# Fitting a nanobody to the helices of a HepT-like protein

The target is a bacterial HepT-like domain-containing protein, and the sequence used here may be just one domain of it. The site is a helical surface where small hydrophobic side chains lie beside charged and polar ones. The binder is a nanobody of 120 residues.

Target sequence: MDKLGQATLKAEVAADCEVLANAVAVARERLGQGSAPQLEACAFHLVRAYNAIEQMGLRIAKAFENHIDDERGWHTELIHRLCLAITGVRPRFFPRELTPDLMELRGFRHLIVHAYDVNLRKDRTVGVLEAAERIANRLPTLIETFFAQLSTEQRGGG

Starting nanobody: EVQLVESGGGLVQAGGSLRLSCAASGFTIGGYNTYWYRQAPGKEREWVAAIFGAGLAAYADSVKGRFTISRDNSKNTVYLQMNSLKPEDTAVYYCNVHNVGLSSGSQDYWGQGTQVTVSS

Here is the predicted structure of the unmutated complex.
């Protein structure tokens, strides 16, 4: 990827990061006292937060990993794949220390989208919100690190 | 012993500016997420702006482009610079700090609020 392509990708990912930050802040507001309608409103914005993270991941995958599908063996789930460095292709996008929070938020999105009967618990919803807040707390620094590593052409990591 | 104190509110003409401060004592604010909320009489409290630990900021649509949130770690204080104020911005403004360093059971601190009144 040339320097213009990297700058464009960085700008697009930064825009997704702003969507994430907004979604997390609104989710915190909507949590309120934890009544059922408040938990539902909070959950909606936590799904928005995950969707912003997934969009970032899709941009990275499209920019770097489209050439891998000729191998036809690359089936690792998107979020897990972005937690891996791909030697000669890209560094790790998500650091290992955020994996539990990313998985918790993904699992929550899956619950909301696929549950037959959704009965939101305050303690779980708060836990997912806090995971999303930890991601938003750290993500700008991690994005800068990722693009800095691309400029030095680092292979793998770790 | 943990305390948040808002200041900088007051009466201002439409189009004017104010800077609100949220000064923390008893803990270091820089590791926390800080939120500004506001509540007008008879209305629900609404989120205004947030600053996250790494400095990422977010704004409600109604204030984007007019308000700026910032943090000064040397003064243990978060600021809300409010420009181009409108009568609709009239409210009590509350600072809220949330400790996200723990997975659950994290701490949630609120200030007492500062009144902002924007006259037409």
């Amino acid at each position: 990827m040339d320097k213009l392509g990297q700058a464009t990708l960085k700008a697009e990912v930064a825009a997704d990061c702003e969507v994430l930050a907004n979604a997390v802040a609104v989710a915190r507001e909507r949590l309120g006292q934890g009544s059922a309608p408040q938990l539902e409103a909070c959950a909606f914005h936590l799904v928005r937060a995950y969707n912003a993270i997934e969009q970032m991941g899709l941009r990275i995958a499209k920019a770097f990993e489209n050439h891998i599908d000729d191998e036809r063996g690359w089936h690792t789930e998107l979020i897990h794949r972005l937690c891996l460095a791909i030697t000669g292709v890209r560094p790790r996008f998500f650091p290992r220390e955020l994996t539990p929070d990313l998985m918790e938020l993904r699992g929550f999105r899956h619950l909301i989208v696929h549950a037959y009967d959704v009965n939101l618990r305050k303690d779980r919803t708060v836990g997912v919100l806090e995971a999303a807040e930890r991601i938003a707390n750290r993500l700008p620094t991690l994005i800068e690190t990722f693009f800095a590593q691309l400029s030095t052409e680092q292979r793998g990591g770790g | 012993e943990v305390q948040l104190v808002e200041s900088g509110g007051g009466l201002v003409q439409a189009g004017g500016s104010l800077r609100l401060s949220c000064a923390a004592s008893g803990f270091t604010i820089g590791g926390y997420n800080t939120y500004w909320y506001r509540q007008a009489p008879g209305k629900e409290r609404e989120w205004v702006a947030a600053i996250f630990g790494a400095g990422l900021a977010a704004y409600a649509d109604s204030v984007k482009g007019r308000f700026t949130i910032s943090r000064d770690n040397s003064k243990n204080t978060v600021y809300l610079q409010m420009n181009s104020l409108k009568p609709e911005d009239t409210a009590v403004y509350y600072c809220n700090v949330h400790n996200v360093g723990l997975s659950s059971g994290s701490q949630d601190y609120w200030g007492q609020g500062t009144q902002v009144t924007v006259s037409s």

Residues are numbered sequentially along each chain, not by an antibody scheme. Every structure and binding outcome here is a computed prediction, with no assay behind it. Each mutant is built on the best design so far, called the reference, and compared with it. All edits are in the nanobody.

## CDR2 and the hydrophobic patch

The first mutant is p.Leu56Tyr/p.His98Phe. Leu56, in CDR2, rests against the target's Cys17, Ala21 and Pro140, while His98, in CDR3, lies along target Arg28 and hydrogen-bonds to it. What the pair does, in the prediction, is sharply reduce binding. No reliable complex emerges, so there are no new contacts to read. Tyrosine may be too bulky for its spot, and phenylalanine cannot make histidine's hydrogen bond, but either edit could be responsible.

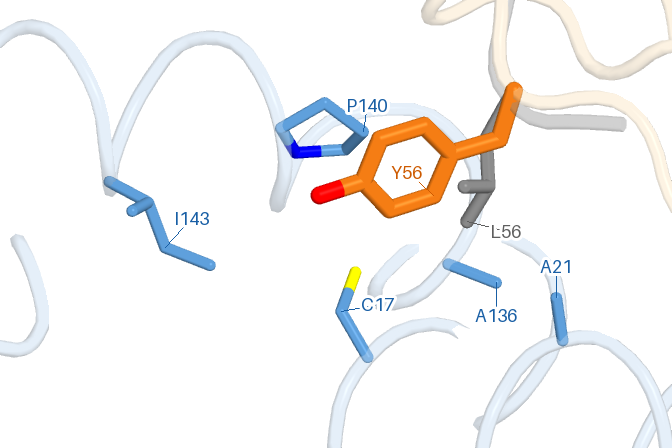
The p.Leu56Tyr edit, overlaid on the reference pose near target Cys17, Ala21 and Pro140, with the old side chain gray, the new one orange and target residues blue. Here and below, any dashes link polar atoms that lie close in one sampled model; some don't hold up in repeat predictions, and the text doesn't count them.

Next comes p.Phe52Leu alone. The ring of Phe52, in CDR2, covers the target's Ala21, Val24 and Ala136. Our calculations indicate that this edit strongly disfavors complex formation, and the nanobody finds no dependable placement. Leucine is still hydrophobic but smaller, and with the loop as it stands it may not reach enough of the patch.

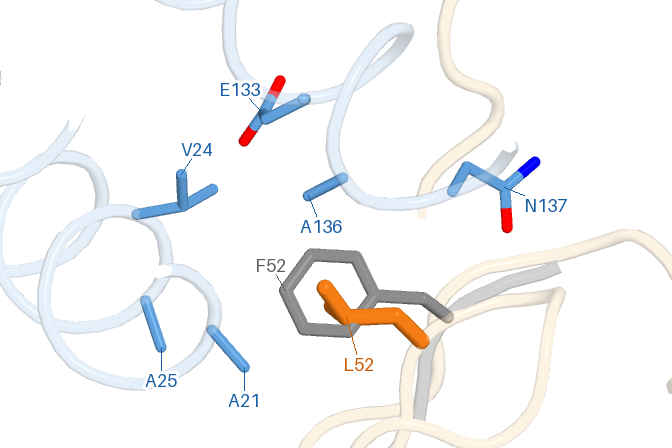
The p.Phe52Leu edit beside target Ala21, Val24 and Ala136.

In p.Phe52His/p.Gly53Ser/p.His98Tyr, the same ring changes along with its neighbor Gly53, which grazes target Asn137, and His98, the partner of target Arg28. Against the target, this makes for a far worse predicted binder, whose position is uncertain. A polar histidine plausibly suits the hydrophobic patch poorly, though the three edits cannot be judged separately.

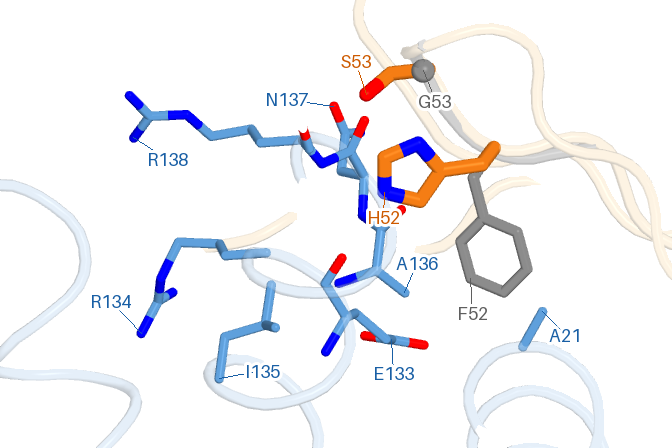
The p.Phe52His/p.Gly53Ser edits, overlaid on the reference pose near target Ala21, Ala136 and Asn137.

With p.Phe52Trp, the ring over target Ala21, Val24 and Ala136 grows larger. The computed result is much weaker binding, with no trustworthy pose. The double ring may not fit between the loop and the helices, which suggests that shape matters here as well as hydrophobicity. The starting design remains the reference.

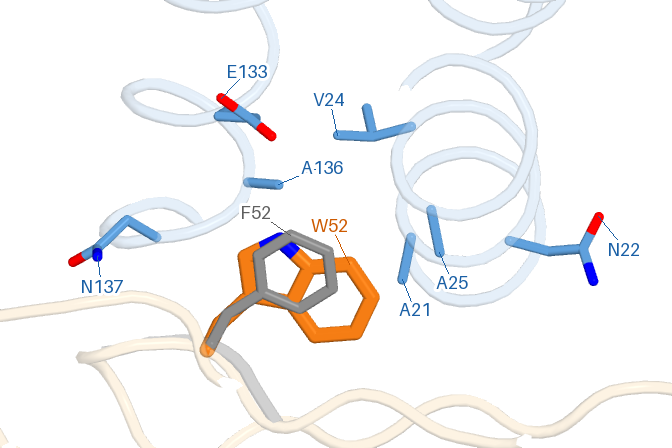
The p.Phe52Trp edit, overlaid on the reference pose near target Ala21, Val24 and Ala136.

## CDR1, CDR3 and the charged surface

The mutant p.Tyr35Asp/p.Leu102Tyr/p.Ser106Phe spans two loops. Tyr35, in CDR1, sits against target Ala25 and Arg28 and hydrogen-bonds to Glu133. In CDR3, Leu102 brushes target Arg134, and Ser106 hydrogen-bonds to target Glu130. This variant is predicted to be strongly affinity-lowering, and it yields no credible complex. Aspartate would remove an aromatic surface and put a negative charge near a glutamate, while phenylalanine lacks serine's hydroxyl. Either could contribute, as could the edit at 102.

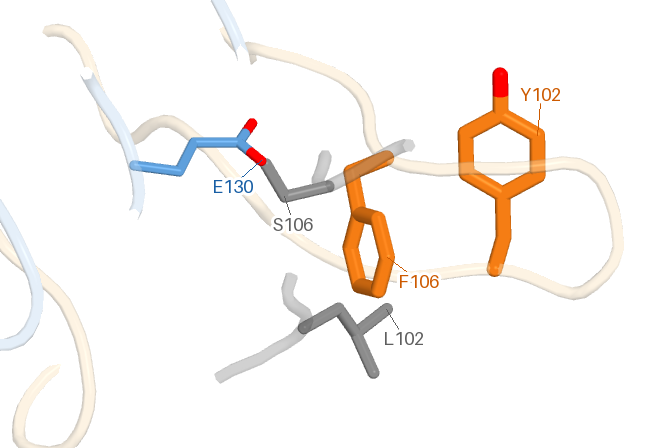
The p.Ser106Phe/p.Leu102Tyr edits, overlaid on the reference pose, with target Glu130.

Two aromatics enter CDR3 in p.Leu102Phe/p.Ser103Trp, replacing residues that only skim target Arg134. What they do, basically, is leave predicted binding about where it was. Phe102 settles against target Glu97 and Arg134, while Trp103 makes no lasting contact. Extra hydrophobic bulk seems to earn little on this charged surface, and neither edit is kept.

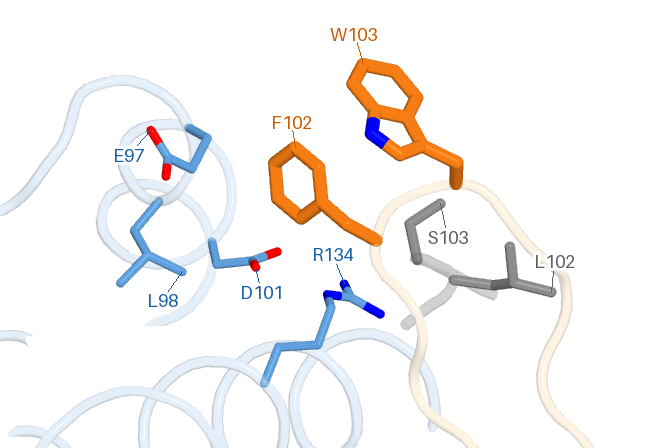
The p.Leu102Phe/p.Ser103Trp edits near target Glu97 and Arg134, with the earlier binder overlaid on the new pose.

The single edit p.Leu102Arg puts a charge in place of that light touch on target Arg134. Our calculations indicate that it favors complex formation. Arg102 forms a salt bridge with target Asp101 and lies against Arg134, and the backbone of the binder's Val100 gains a hydrogen bond to Arg134. The two arginines bring like charges close together, but the new attractions apparently outweigh that cost. This mutant becomes the reference.

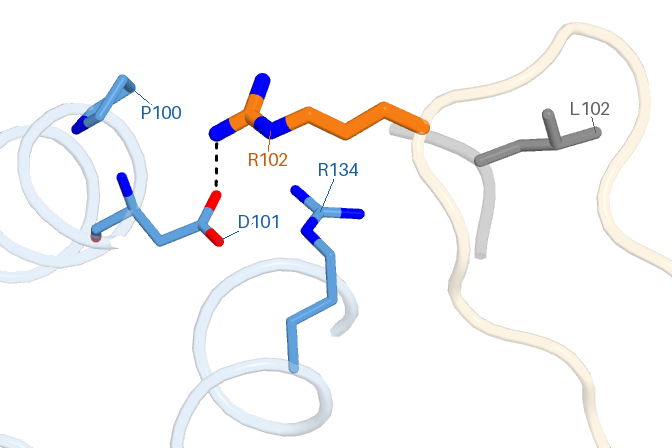
The p.Leu102Arg edit beside target Asp101 and Arg134.

## CDR2 between target Ala21 and Asn137

Now p.Phe52Leu is tried with Arg102 in place, again removing the ring that covers target Ala21, Val24 and Ala136. It makes for a much worse predicted binder, with no settled position on the target. The salt bridge available to CDR3 seems unable to compensate for the change in CDR2.

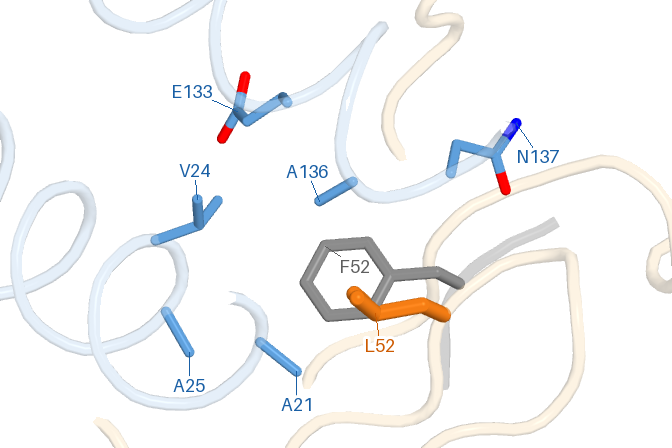
The p.Phe52Leu edit in the Arg102 background, beside target Ala21, Val24 and Ala136.

The mutant p.Phe52Thr/p.Ser106Pro changes that ring together with Ser106, which in this reference only just reaches target Glu130. The computed result is far weaker binding, and the complex is not modelled reliably. Threonine is short and partly polar, so it probably covers the patch badly. Proline could also distort CDR3.

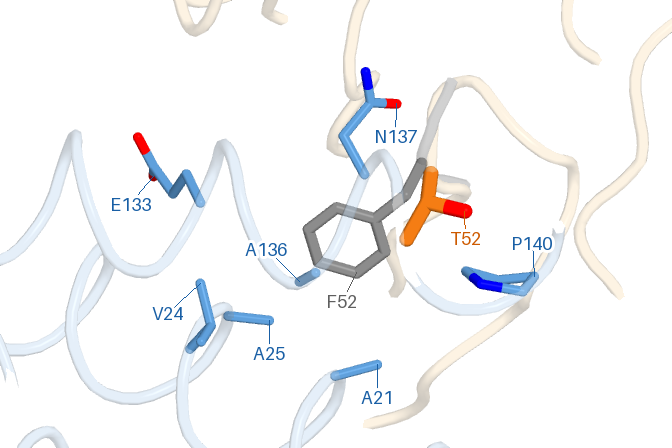
The p.Phe52Thr edit beside target Ala21, Val24 and Ala136.

In p.Phe52Leu/p.Ala54Gly, the change over the patch is paired with one at Ala54, which rests on target Pro140 and makes a backbone-to-backbone hydrogen bond with target Asn137. This variant is predicted to be affinity-enhancing, and it becomes the reference. Leu52 packs against target Ala21, Gly54 lightly touches Asn137 and Pro140, and the binder's Ala58 gains contact with target Asn22. Meanwhile, framework Trp47 loses its backbone hydrogen bond to target Glu29, and Val100 loses its hold on target Arg134.

With so much given up, the contacts do not explain the gain. Still, Gly54 is all that separates this design from the unsuccessful Leu52/Arg102 mutant, so the glycine is what makes leucine workable here. Its flexibility may let CDR2 settle around the smaller side chain.

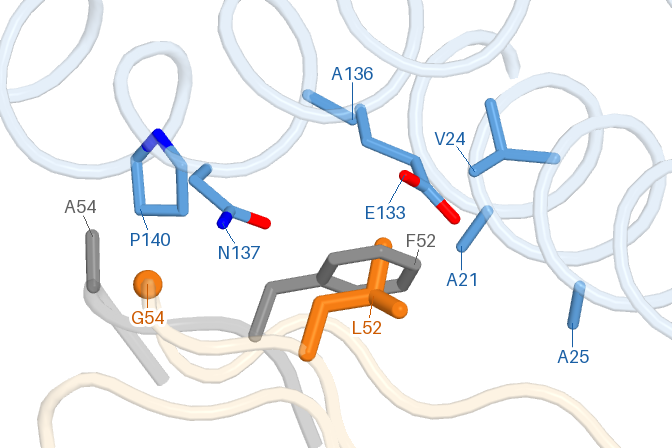
The p.Phe52Leu/p.Ala54Gly edits near target Ala21, Asn137 and Pro140.

The same positions change in p.Leu52Phe/p.Gly54Gln, where Leu52 meets target Ala21 and Gly54 grazes target Asn137 and Pro140. What this pair does is leave predicted binding roughly as it was. Phe52 again covers Ala21, Val24 and Ala136. Gln54 lies against target Asn137, Arg138 and Pro140, with hydrogen bonds to the Asn137 backbone and to Thr141.

Elsewhere, the binder's Gly31, Trp47 and Val100 gain backbone hydrogen bonds, while Gly53 loses its bond to target Asn137 and Ala58 leaves target Asn22. CDR2 seems to have more than one comparable way to fit, and a richer set of contacts need not be a better one. The reference keeps Leu52 and Gly54.

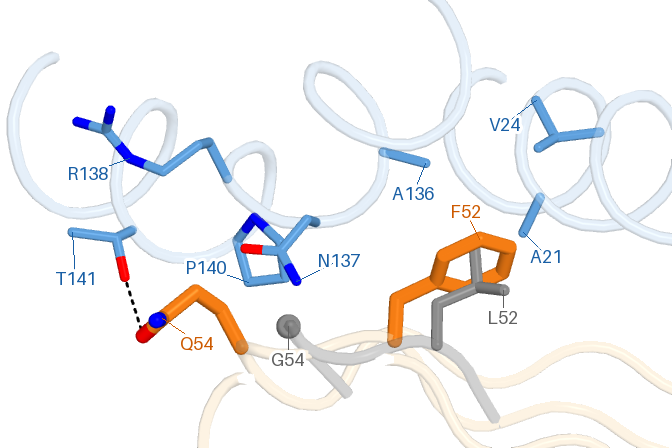
The p.Leu52Phe/p.Gly54Gln edits near target Ala21, Val24, Asn137 and Thr141.

Next is p.Gly53Ser/p.Ala57Thr/p.His98Val. Gly53 hydrogen-bonds to target Asn137 through its backbone, Ala57 brushes target Ala21, and His98 both packs against and hydrogen-bonds to target Arg28. Our calculations indicate that the trio favors complex formation, and all three edits pass into the reference.

Ser53 hydrogen-bonds to Asn137, Thr57 stays marginal, and Val98 keeps the packing on Arg28 without the hydrogen bond. Leu52 now reaches target Ala136, and Trp47 and Val100 recover their backbone bonds. The nanobody may simply sit more snugly, though no single edit can take the credit. The histidine's hydrogen bond is evidently dispensable in this setting.

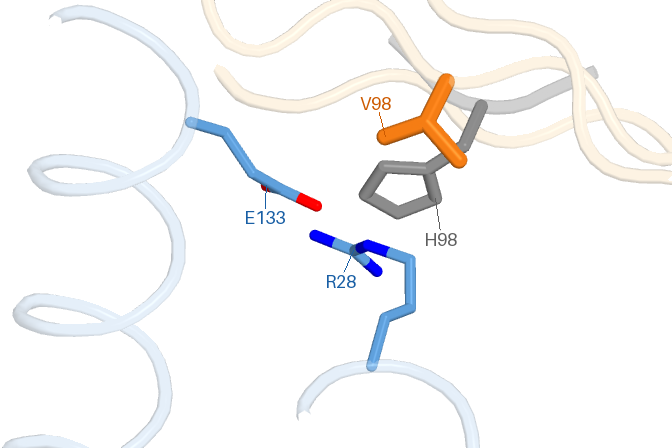
The p.His98Val edit beside target Arg28 and Glu133.

## CDR2's flanks and CDR3's polar contacts

In p.Ala50Pro/p.Tyr59Ala/p.Ser106Tyr, Ala50 and Tyr59 start with only faint contacts, to target Ala25 and Asn22 respectively, while Ser106 hydrogen-bonds to target Glu130. Against the target, the set makes for a far worse predicted binder, without a convincing pose. Residues that hardly meet the target can still support the binder's fold, and proline at 50 may disrupt the strand leading into CDR2. Tyrosine might also crowd Glu130.

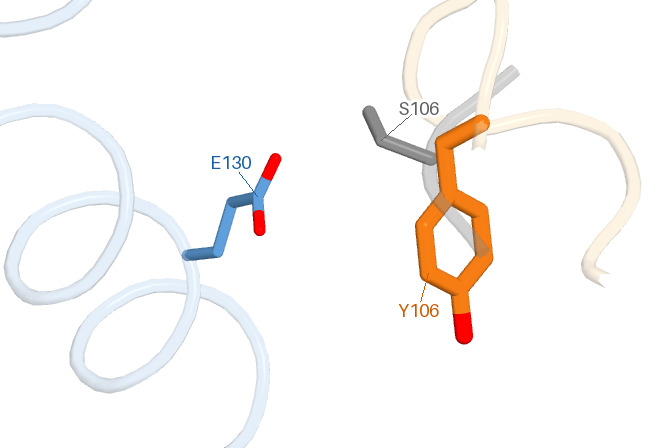
The p.Ser106Tyr edit, overlaid on the reference pose beside target Glu130.

The mutant p.Gly54Trp/p.Leu56Val alters the glycine skimming target Asn137 and Pro140, and the leucine that now spans target Cys17, Ala21, Ala136 and Pro140. The computed result is much weaker binding, with no dependable complex. Tryptophan may crowd the loop or restrict the flexibility that Leu52 seems to need, and valine may be too short to span the patch.

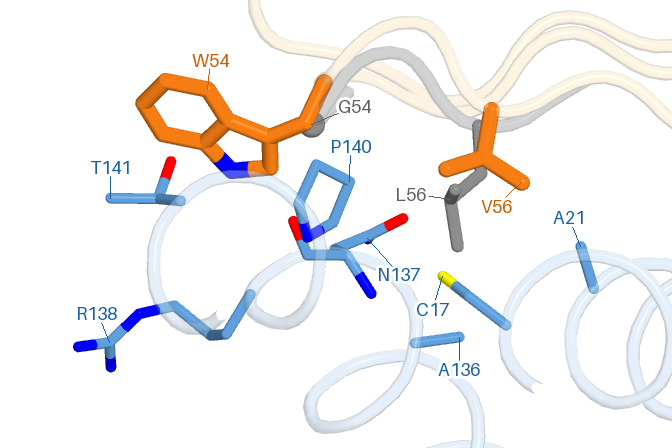
The p.Leu56Val/p.Gly54Trp edits near target Cys17, Ala21, Asn137 and Pro140.

In p.Ser53Thr/p.Leu56Met/p.Arg102Glu, the outgoing residues supply a hydrogen bond to target Asn137, packing between target Cys17 and Pro140, and the salt bridge to target Asp101. This variant is predicted to be strongly affinity-lowering, and its placement is unresolved. The charge reversal is a natural suspect because glutamate would repel Asp101, but the two milder substitutions could matter too.

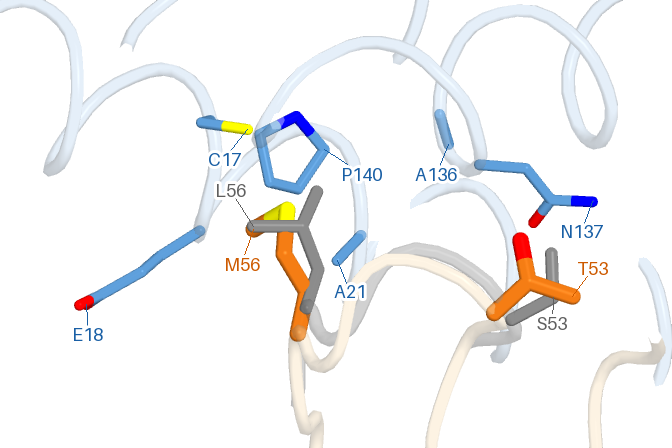
The p.Leu56Met/p.Ser53Thr edits near target Cys17, Ala21, Asn137 and Pro140.

The mutant p.Leu52Ile/p.Leu56Met/p.Tyr59Pro replaces both leucines on the patch around target Ala21 and Ala136, along with the tyrosine that grazes target Asn22. What it does, by prediction, is greatly reduce binding, leaving no reliable pose. Isoleucine and methionine preserve hydrophobicity but change shape, and proline may disturb the strand leaving CDR2. The causes cannot be separated, and the reference stands.

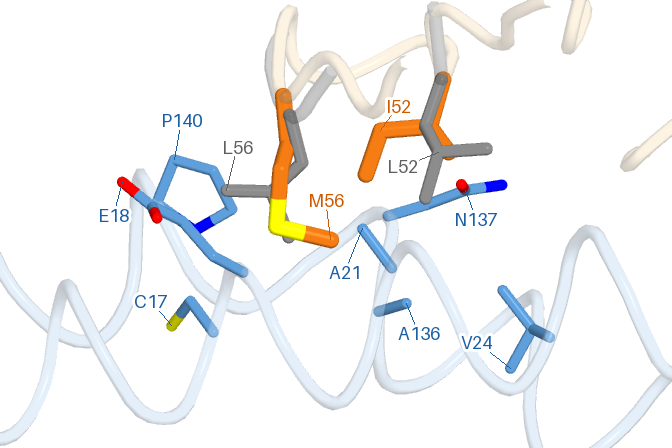
The p.Leu56Met/p.Leu52Ile edits, overlaid on the reference pose near target Cys17, Ala21, Ala136 and Pro140.

## The whole interface

The best design carries p.Phe52Leu/p.Gly53Ser/p.Ala54Gly/p.Ala57Thr/p.His98Val/p.Leu102Arg. It is predicted to bind far better than the starting nanobody, and its interface is modelled with confidence.

Final nanobody: EVQLVESGGGLVQAGGSLRLSCAASGFTIGGYNTYWYRQAPGKEREWVAAILSGGLTAYADSVKGRFTISRDNSKNTVYLQMNSLKPEDTAVYYCNVVNVGRSSGSQDYWGQGTQVTVSS

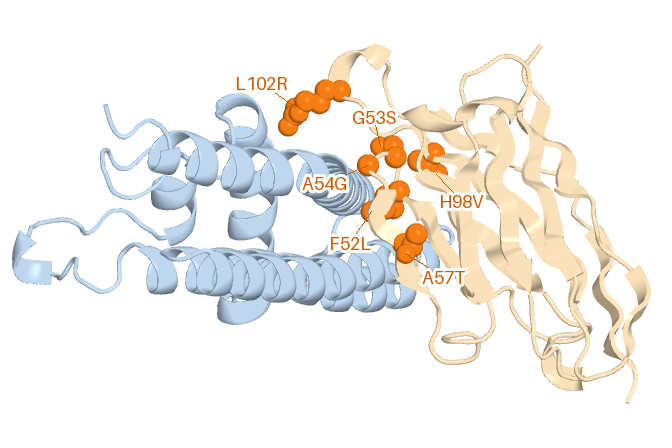
The final complex, with the target pale blue, the binder pale orange and the side chains that differ from the start shown as orange spheres.

The predictions favor well-fitted hydrophobic side chains on the target's Cys17, Ala21, Ala136 and Pro140. Binder position 52 takes either phenylalanine or, with glycine at 54, leucine. Leu56 is present in every design that holds a pose, although it is never changed alone.

Beside that patch, the favored design offers hydrogen bonds from Asn33 and Ser53 to target Asn137. The aromatics Tyr35, Tyr37 and Trp47 cover the target helix from Ala25 to Glu29, with Tyr35 also bonding to target Glu133. In CDR3, compact valines at 98 and 100 pack against target Arg28 and Arg134, and Ser106 bonds to target Glu130. Arginine at 102, facing target Asp101, is the one edit that improves on its reference unaided.

The predictions argue against tryptophan at 52, and against leucine there while 54 is alanine. With less certainty, since these edits come only in groups, they also disfavor polar residues at 52, acids at 35 or 102, aromatics at 106, and prolines flanking CDR2 or within CDR3. Above all, they favor choosing CDR2 residues together, because the same side chain can fare very differently when a neighbor changes.